Mutating an antibody Fv against a DNA polymerase beta domain

The target was the DNA polymerase beta domain protein region from Cyanophyceae: MNLEEKRAIVKITTQKLKEYLQDLYQDNLDRVILFGSQARGDAKFYSDIDVAIVLKNDFDFDAEIEKTSQFVADLCLDYDVLINRLFMSTGYYHTHQSALTRNLQQEGILL

The starting Fv, with its heavy chain (HC) and light chain (LC) each numbered sequentially, was: VH: EVQLLESGGGLVQPGGSLRLSCAASGFTFSSYDMSWVRQAPGKGLEWVSAISSNGGSTYYADSVKGRFTISRDNSKNTLYLQMNSLRAEDTAVYYCAKLQSPNDYWGQGTLVTVSS VL: DIQMTQSPSSLSASVGDRVTITCRASQSNYRFVNWYQQKPGKAPKLLIYADSLLKSGVPSRFSGSGSGTDFTLTISSLQPEDFATYYCQQSGSGGRRTFGQGTKVEIK

Modelled complex:
């Protein structure tokens, strides 16, 4: 497997993850944002896939991780990828001023 | 070169037991989940069982659950399938497989025949 | 558990024909479909993975498409070496796999 094949896998797996999240969260899903090295275009072969999941309603982080864990684990194992999930609220995304939220807004790729 | 070599197939009577082995080489065996897939003569492919890379989780098709046990020995690069209470419908070629796309690998299979 | 239903179960076609094999999942689980080719006496060979990605070394006449519950393998111009049985396969939770029943392609 080469880097071009890895990039294709990253692209199609993140698209499938978006579809899964849309079904799981319905109207509660605000947006899904690819960020980090994959979004900047400087990912290495073993780079993680960093995904921000923005929800409209308040949430318990541990509950949302658990709810999505089996799907993400299956995807990661089947296609040899590592996916990091970062949950935040719509309010936090728009109003909180941090390096993270600036990077999401400046470098992130809306999925 | 990746190689998966199954052994331990043969003729066994209904209700009998058989243990299949799969010797792996050419990749880091302990890093990957492993699977057994079978194919009855003239029939399609049927997934049988899978085991996680560290052996901590095992999974079975309903048709074999309670009768078959998958295991692995990472120090010997070997995958196993213990088959108990064998039935005529278990007659098949059994493949050892690493099912991780796009780099899947399959052995050539070992024939298990369950017949009185 | 997801059931995968392939259609047709067999077909005959001439060299150069476009061949289409379909696979329907009993429900969507947002998992990928792979396509395998198997020749008599041989282990299956992966052709298409993640619904539509062509495995390296597989001829470009093979393509995969579909989403949700309906998936298609297409051979754009059938060649004599494409005589084989083709299987769709969908992944499930915890390493589970479900195969379609297979489609035998015979060359006229």
């Amino acid at each position: 497997m080469n880097l071009e094949e890895k990039r294709a896998i990253v692209k199609i797996t993140t698209q499938k993850l978006k579809e899964y999240l849309q079904d799981l969260y319905q109207d509660n899903l605000d947006r899904v944002i690819l960020f980090g090295s994959q979004a900047r275009g400087d990912a290495k072969f073993y780079s993680d896939i960093d995904v921000a999941i923005v929800l409209k309603n308040d949430f318990d982080f541990d509950a949302e991780i658990e709810k999505t864990s089996q799907f993400v684990a299956d995807l990661c194992l089947d296609y040899d990828v590592l996916i990091n999930r970062l949950f935040m609220s719509t309010g936090y995304y728009h109003t909180h001023q941090s390096a993270l939220t600036r990077n999401l807004q400046q470098e992130g790729i809306l999925l | 070169e990746v190689q998966l070599l199954e052994s331990g197939g043969g003729l066994v009577q209904p209700g009998g037991s058989l243990r299949l082995s799969c010797a792996a080489s050419g990749f880091t065996f302990s890093s990957y989940d492993m699977s057994w897939v079978r194919q009855a003569p003239g029939k399609g492919l049927e997934w049988v069982s899978a085991i996680s890379s560290n052996g901590g989780s095992t999974y079975y098709a309903d048709s074999v659950k309670g009768r078959f046990t998958i295991s692995r020995d990472n120090s010997k690069n070997t995958l196993y399938l213990q088959m108990n209470s064998l039935r005529a419908e278990d007659t098949a070629v059994y493949y050892c497989a690493k099912l991780q796309s796009p780099n899947d690998y399959w052995g050539q299979g070992t024939l298990v025949t369950v017949s009185s | 558990d997801i059931q995968m239903t392939q259609s047709p179960s067999s077909l005959s076609a001439s060299v150069g024909d476009r061949v289409t094999i379909t696979c329907r999942a009993s429900q969507s689980n947002y998992r990928f479909v792979n396509w395998y080719q198997q020749k008599p006496g041989k282990a299956p060979k992966l052709l298409i993975y993640a619904d539509s990605l062509l495995k390296s070394g597989v001829p470009s006449r093979f393509s995969g498409s579909g989403s949700g519950t309906d998936f298609t393998l297409t051979i754009s111009s059938l060649q004599p070496e494409d005589f084989a049985t083709y299987y769709c396969q969908q992944s499930g939770s915890g390493g589970r796999r479900t195969f379609g029943q297979g489609t035998k392609v015979e060359i006229k």

All structures and effects on binding described here were computed, not measured.

On the matter of HC D33L, binding was predicted to improve over the starting design. The aspartate, in CDR-H1, had only grazed the target's L77, and the leucine made no lasting contact, although LC R31 now lay against the target's D74, its salt-bridge partner. Removing a negative charge near an acidic stretch of the target may have helped, but the direct contacts did not explain the gain. This variant became the parent, the best design so far and the base for further mutations.

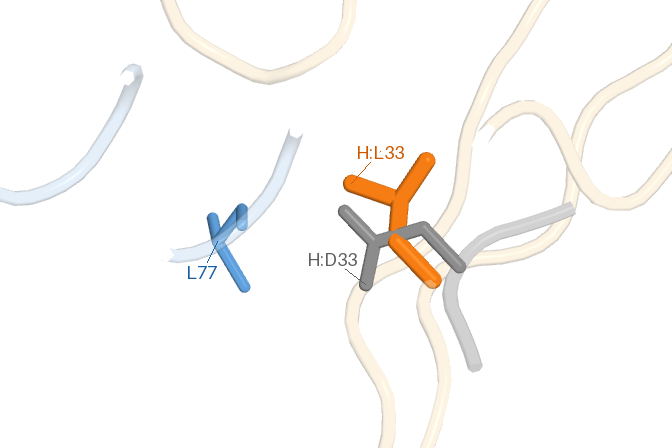
HC D33L is shown near the target's L77, with the old side chain in gray, the new one in orange and the target residue in blue. Throughout, dashed lines are the polar contacts of just the one model drawn; only those that persist from model to model count as bonds in the text.

Once LC N29P was introduced, the Fv became a weaker predicted binder than the parent. This CDR-L1 position lost its faint contact with the target's F71, and the Fv sat differently on the target. Proline restricts the backbone and lacks an amide hydrogen, so it may have reshaped the loop that presented LC Y30 and R31. The parent was kept.

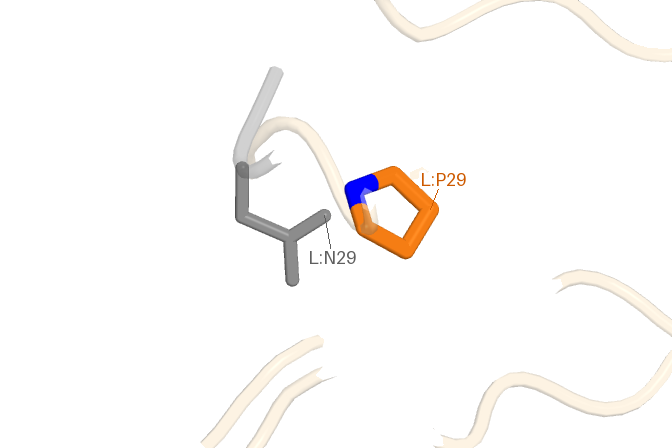
LC N29P is shown with the earlier binder superimposed on the variant's pose.

According to the structural model, LC N34Q increased binding. The asparagine, at the end of CDR-L1, had scarcely reached the target's Y79, whereas the glutamine formed a hydrogen bond with it. An extra methylene probably brought the amide within range, which seemed to outweigh the loss of contact between LC A50 and the same tyrosine. The mutation was carried forward.

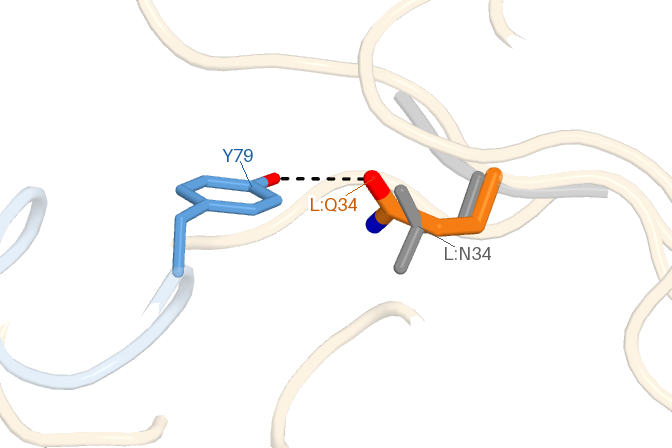
LC N34Q is shown with the target's Y79.

With LC D51S/S56N introduced, binding was expected to weaken greatly. In the parent's CDR-L2, D51 formed a salt bridge with the target's K16, while S56 only brushed the target's E5. The variant could not be placed reliably, leaving its contacts unknown. Loss of the charge pair was the likelier cause, though this variant alone could not separate the mutations. Neither was kept.

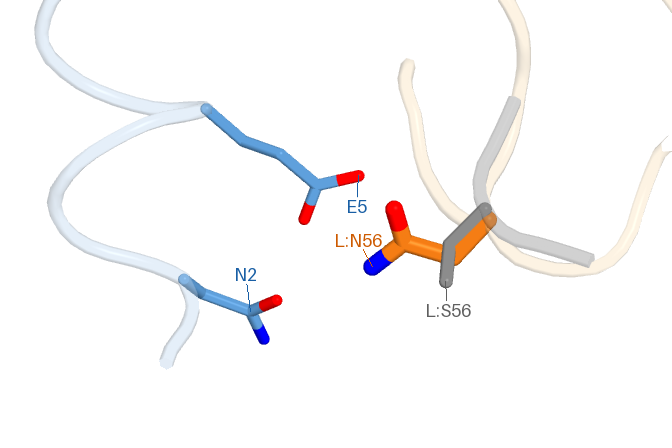
LC S56N is shown near the target's N2 and E5, with the variant laid onto the parent's pose.

The LC F32P variant showed greatly reduced predicted binding. The phenylalanine in CDR-L1 had rested against the target's I12, T13, K16, L75 and Y79, of which proline reached only Y79. LC Y30 gained a hydrogen bond to the target's D23, and LC R31 exchanged its contact with the target's F71 for polar links to the D74 backbone and D78, while LC S93 lost its hydrogen bond to D74. The new polar contacts apparently could not make up for uncovering a largely hydrophobic patch, and the parent stayed.

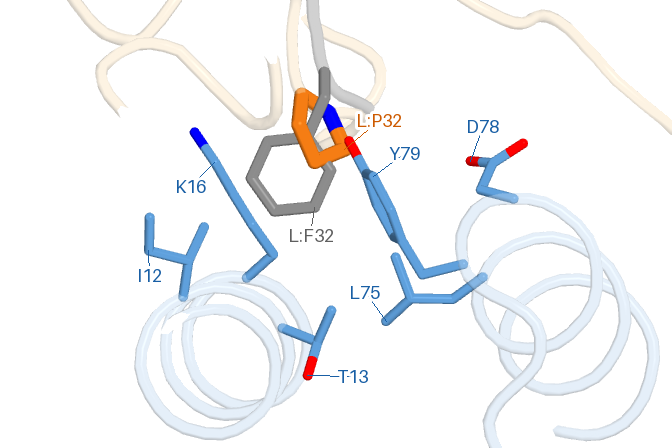
LC F32P is shown among the target's I12, T13, K16, L75, D78 and Y79.

In the case of LC F32P/A50L, predicted binding improved. Proline this time touched the target's K16, L75 and Y79. In CDR-L2, where alanine had met only the target's I12, leucine spread across I9, I12, T13 and Y79. LC Q34 also settled against Y79, and again LC Y30 gained its hydrogen bond while LC S93 lost its own.

Comparison with F32P alone credited the recovery to A50L, which probably covered from another loop the surface that the phenylalanine had vacated. Leucine was never tried alongside the phenylalanine, so whether it needed the proline to make room remained open. The double mutant became the parent.

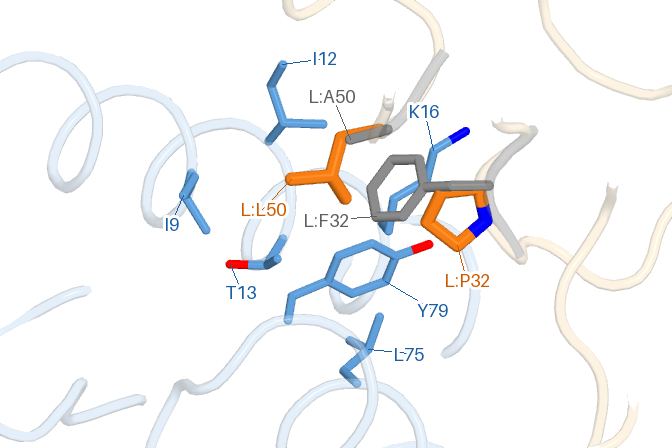
LC F32P/A50L is shown with the target's I9, I12, T13, K16, L75 and Y79.

Once HC S57N/LC R96I was introduced, the Fv was predicted to bind neither more tightly nor more weakly. The positions, in CDR-H2 and CDR-L3 respectively, had no persistent contact with the target before or after. A hydrogen bond appeared between LC S91 and the target's D78 without evident benefit, and the parent was retained.

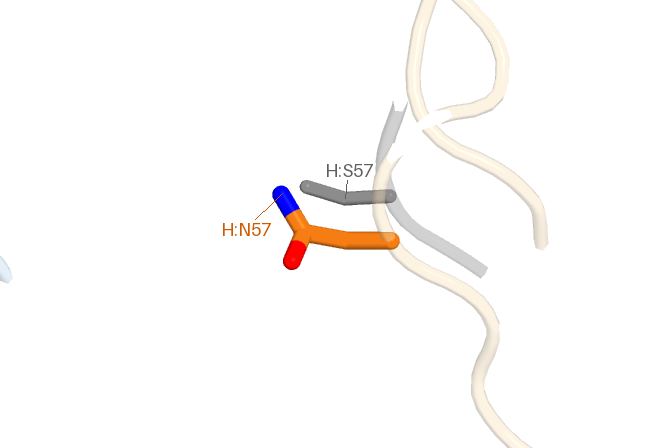
HC S57N is shown, with no target residue near enough to draw.

According to the model, HC Q100H/LC G92H decreased binding. The glutamine in CDR-H3 had hydrogen-bonded to the backbone of the target's L77 and lain against D78 and D80; histidine merely rested on L77. In CDR-L3, histidine skimmed the target's D74 and D78 much as glycine had, but the backbone hydrogen bond from LC G94 to D74 gave way to one from LC S93. Either mutation could have been responsible, and both were dropped.

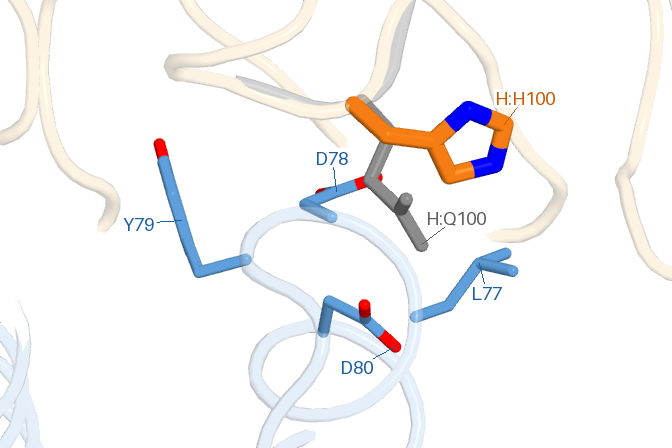
HC Q100H is shown with the target's L77, D78, Y79 and D80.

When LC L50W/S93N was introduced, binding was expected to weaken sharply. The leucine had fitted against the target's I9, I12, T13 and Y79, and the serine in CDR-L3 against the target's Q70. No dependable arrangement of the complex emerged for the variant. Tryptophan may have been too bulky for the space that leucine filled, but a contribution from S93N could not be excluded. The parent stood.

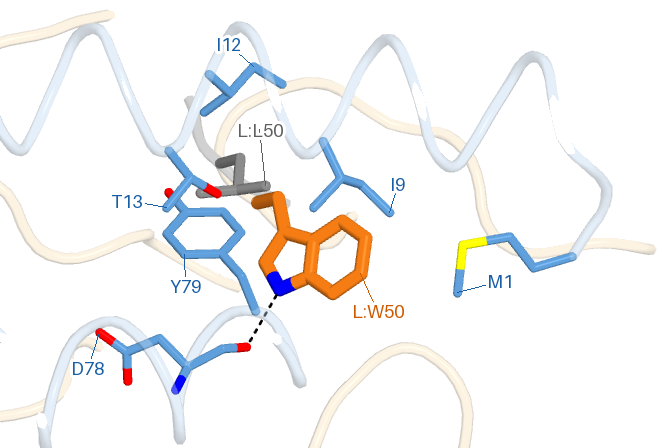
LC L50W is shown with the target's M1, I9, I12, T13, D78 and Y79.

The HC Q100Y variant showed much lower predicted binding and was discarded. Tyrosine still lay against the target's L77 and D80, but lost the D78 contact and the hydrogen bond to the L77 backbone. A new bond from LC S91 to the target's D78 did not compensate. A rigid ring, here as with histidine, seemed unable to put a hydrogen-bond donor where the flexible glutamine had.

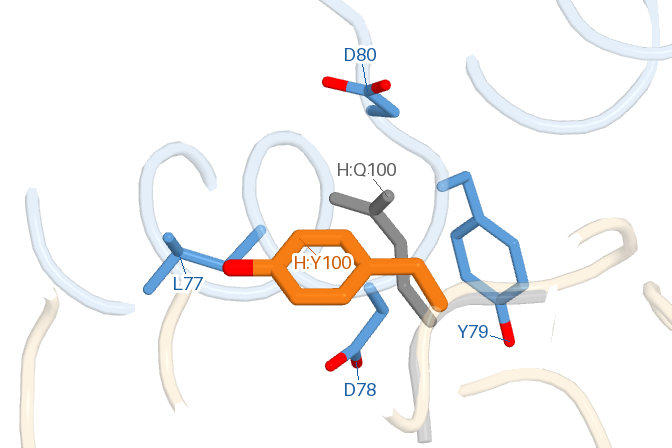
HC Q100Y is shown with the target's L77, D78, Y79 and D80.

As for LC V33L, predicted binding was essentially unaffected. Although its neighbors in CDR-L1 both touched the target's Y79, neither valine nor leucine engaged the target, probably because this side chain pointed into the antibody. Valine was retained.

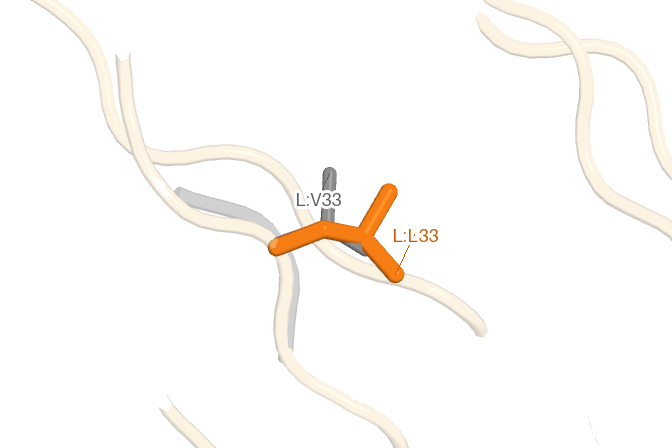
LC V33L is shown, with no target residue close enough to appear.

Once LC R96I was introduced alone, the modelled Fv bound about as well as the parent, which was kept. Neither side chain held a contact with the target, and the bond from LC S91 to the target's D78 returned. The positive charge here appeared dispensable, even though the adjacent LC R97 paired with D78.

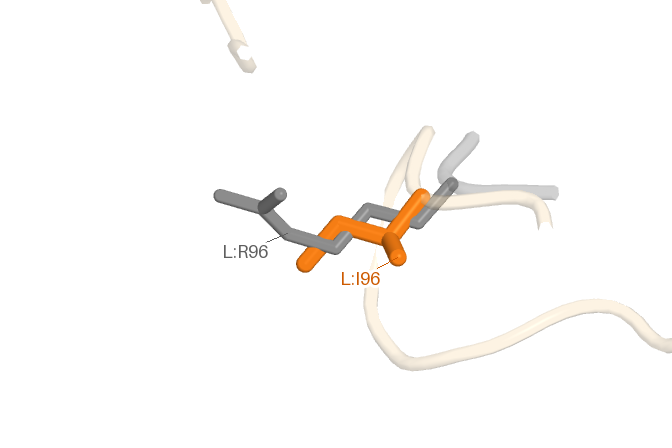
LC R96I is shown, with no target residue in drawing range.

According to the model, HC S57N alone left binding about the same. Asparagine, like serine, found no regular partner on the target, and it was not adopted. The earlier pairing with LC R96I had therefore combined two neutral mutations, with no sign of a gain cancelling a loss.

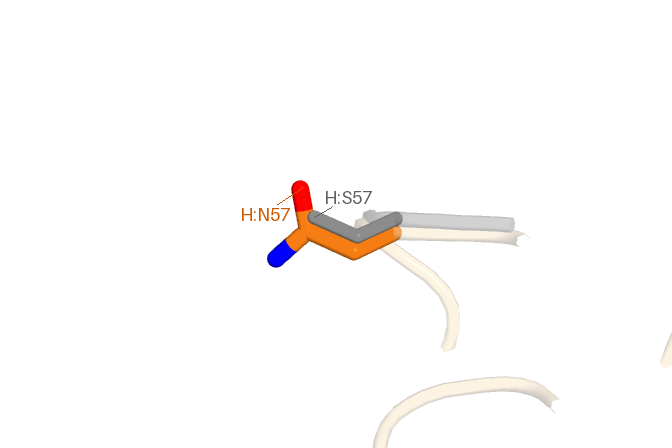
HC S57N is shown, with no target residue close enough to include.

With LC G92D in place, binding was expected to stay about the same. Glycine had lightly touched the target's D74 and D78, and aspartate grazed only D74, while LC S91 again bonded to D78. Repulsion between the acids might have been anticipated, but the contact was perhaps too marginal to matter. The parent was unchanged.

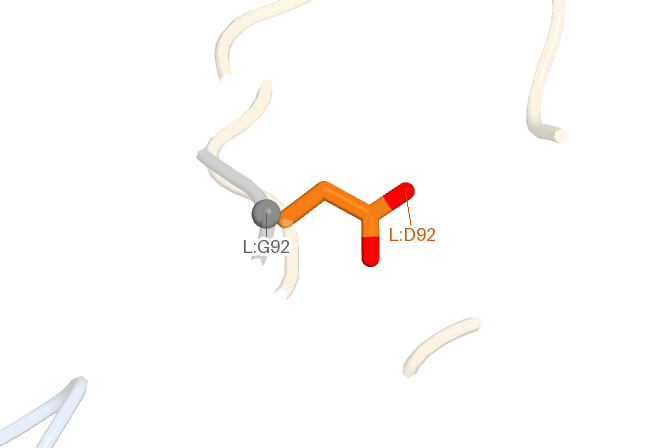
LC G92D is shown, with no target residue near enough to draw.

The LC G92A variant showed essentially unchanged predicted binding and was not taken forward. Alanine likewise kept only a glancing contact with the target's D74, suggesting that the position tolerated small side chains without profiting from them.

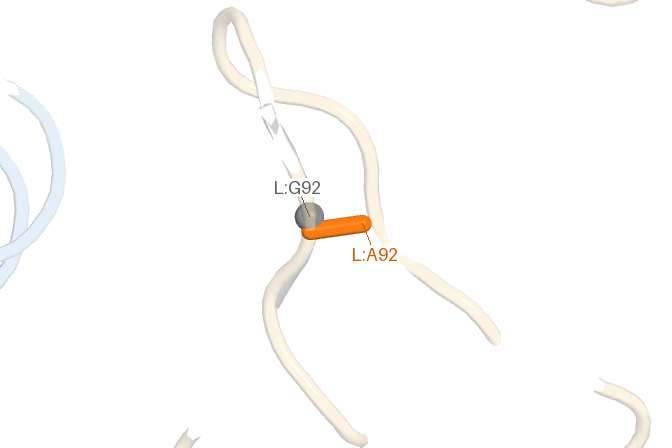
LC G92A is shown, with no target residue close enough to appear.

On the matter of LC S56N alone, predicted binding was little affected, and the parent remained. Asparagine brushed the target's E5 just as serine had. This pointed to D51S, and presumably the loss of its salt bridge with the target's K16, as the source of the large decline in LC D51S/S56N.

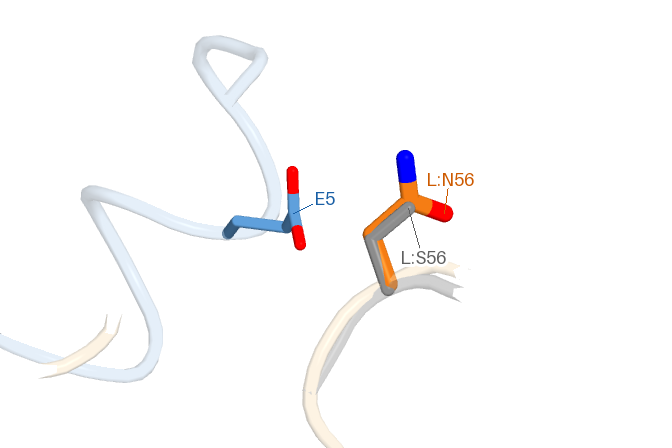
LC S56N is shown beside the target's E5.

Once LC Y49Q/S91T was introduced, the Fv became a far weaker predicted binder. The framework tyrosine had hydrogen-bonded to the target's E5 and leaned on I9, whereas glutamine touched Y79 instead. In CDR-L3, threonine pressed against the target's D78, where serine had only skimmed D78 and Y79. LC K55 gained a salt bridge with the target's E5 and LC S93 a hydrogen bond to D74, but HC Q100, LC Q34 and LC L53 lost their packing against the target's D80, Y79 and A8, respectively. Removing the aromatic ring plausibly loosened the interface, although the branched threonine could also have disturbed it. Neither mutation was kept.

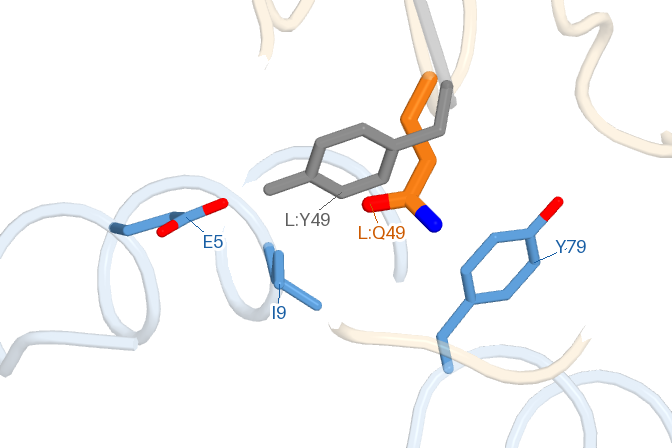
LC Y49Q is shown with the target's E5, I9 and Y79.

According to the structural model, HC Q100R left binding about the same. Arginine preserved the hydrogen bond to the target's L77 backbone, lay against L77 and D80, and formed a salt bridge with D80, while giving up the D78 contact. Its long, flexible side chain apparently did what the rings could not, suggesting that the backbone bond mattered more than added charge. Glutamine was retained.

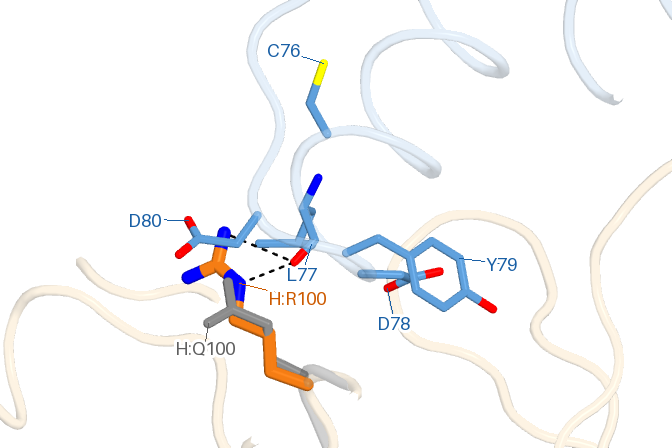
HC Q100R is shown with the target's C76, L77, D78, Y79 and D80.

The best design overall carried HC D33L and LC F32P/N34Q/A50L, had a confidently modelled interface, and was predicted to bind far better than the starting Fv: VH: EVQLLESGGGLVQPGGSLRLSCAASGFTFSSYLMSWVRQAPGKGLEWVSAISSNGGSTYYADSVKGRFTISRDNSKNTLYLQMNSLRAEDTAVYYCAKLQSPNDYWGQGTLVTVSS VL: DIQMTQSPSSLSASVGDRVTITCRASQSNYRPVQWYQQKPGKAPKLLIYLDSLLKSGVPSRFSGSGSGTDFTLTISSLQPEDFATYYCQQSGSGGRRTFGQGTKVEIK

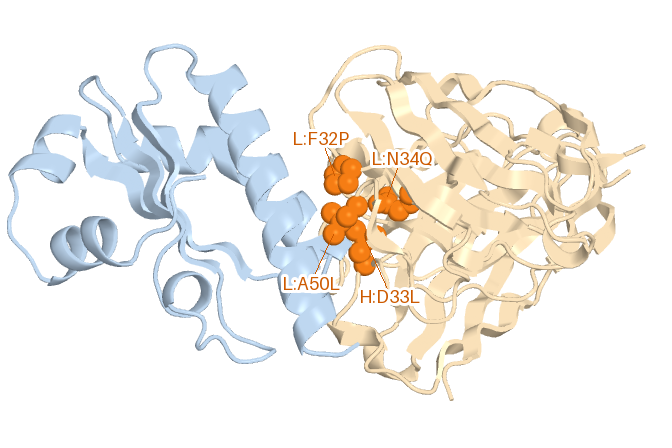
The whole final complex is shown with the target in pale blue, the binder in pale orange and the side chains that differ from the start as orange spheres.

The predictions favored a binder that covered the target's largely hydrophobic surface at I9, I12, T13, L75 and Y79. Leucine at LC 50 with proline at LC 32 did this best among the combinations tried, flanked by LC Y49 and L53, with glutamine at LC 34 hydrogen-bonding to the target's Y79. Around that patch, they favored an acid at LC 51 facing the target's K16, a flexible donor such as glutamine or arginine at HC 100 for the target's L77 backbone, and leucine over aspartate at HC 33. LC Y30 bonded to the target's D23, LC R31 and G94 to its D74, and LC R97 to its D78, though none of these was tested by mutation.

The predictions argued against proline at LC 29, proline at LC 32 without the accompanying leucine, and tyrosine at HC 100. On the less certain evidence of paired mutations, they also disfavored histidine at HC 100, tryptophan at LC 50 and the loss of LC Y49. Mutations at HC 57 and LC 33, 56, 92 and 96 offered no predicted gain, and new polar contacts at the rim did not make up for lost packing at the center.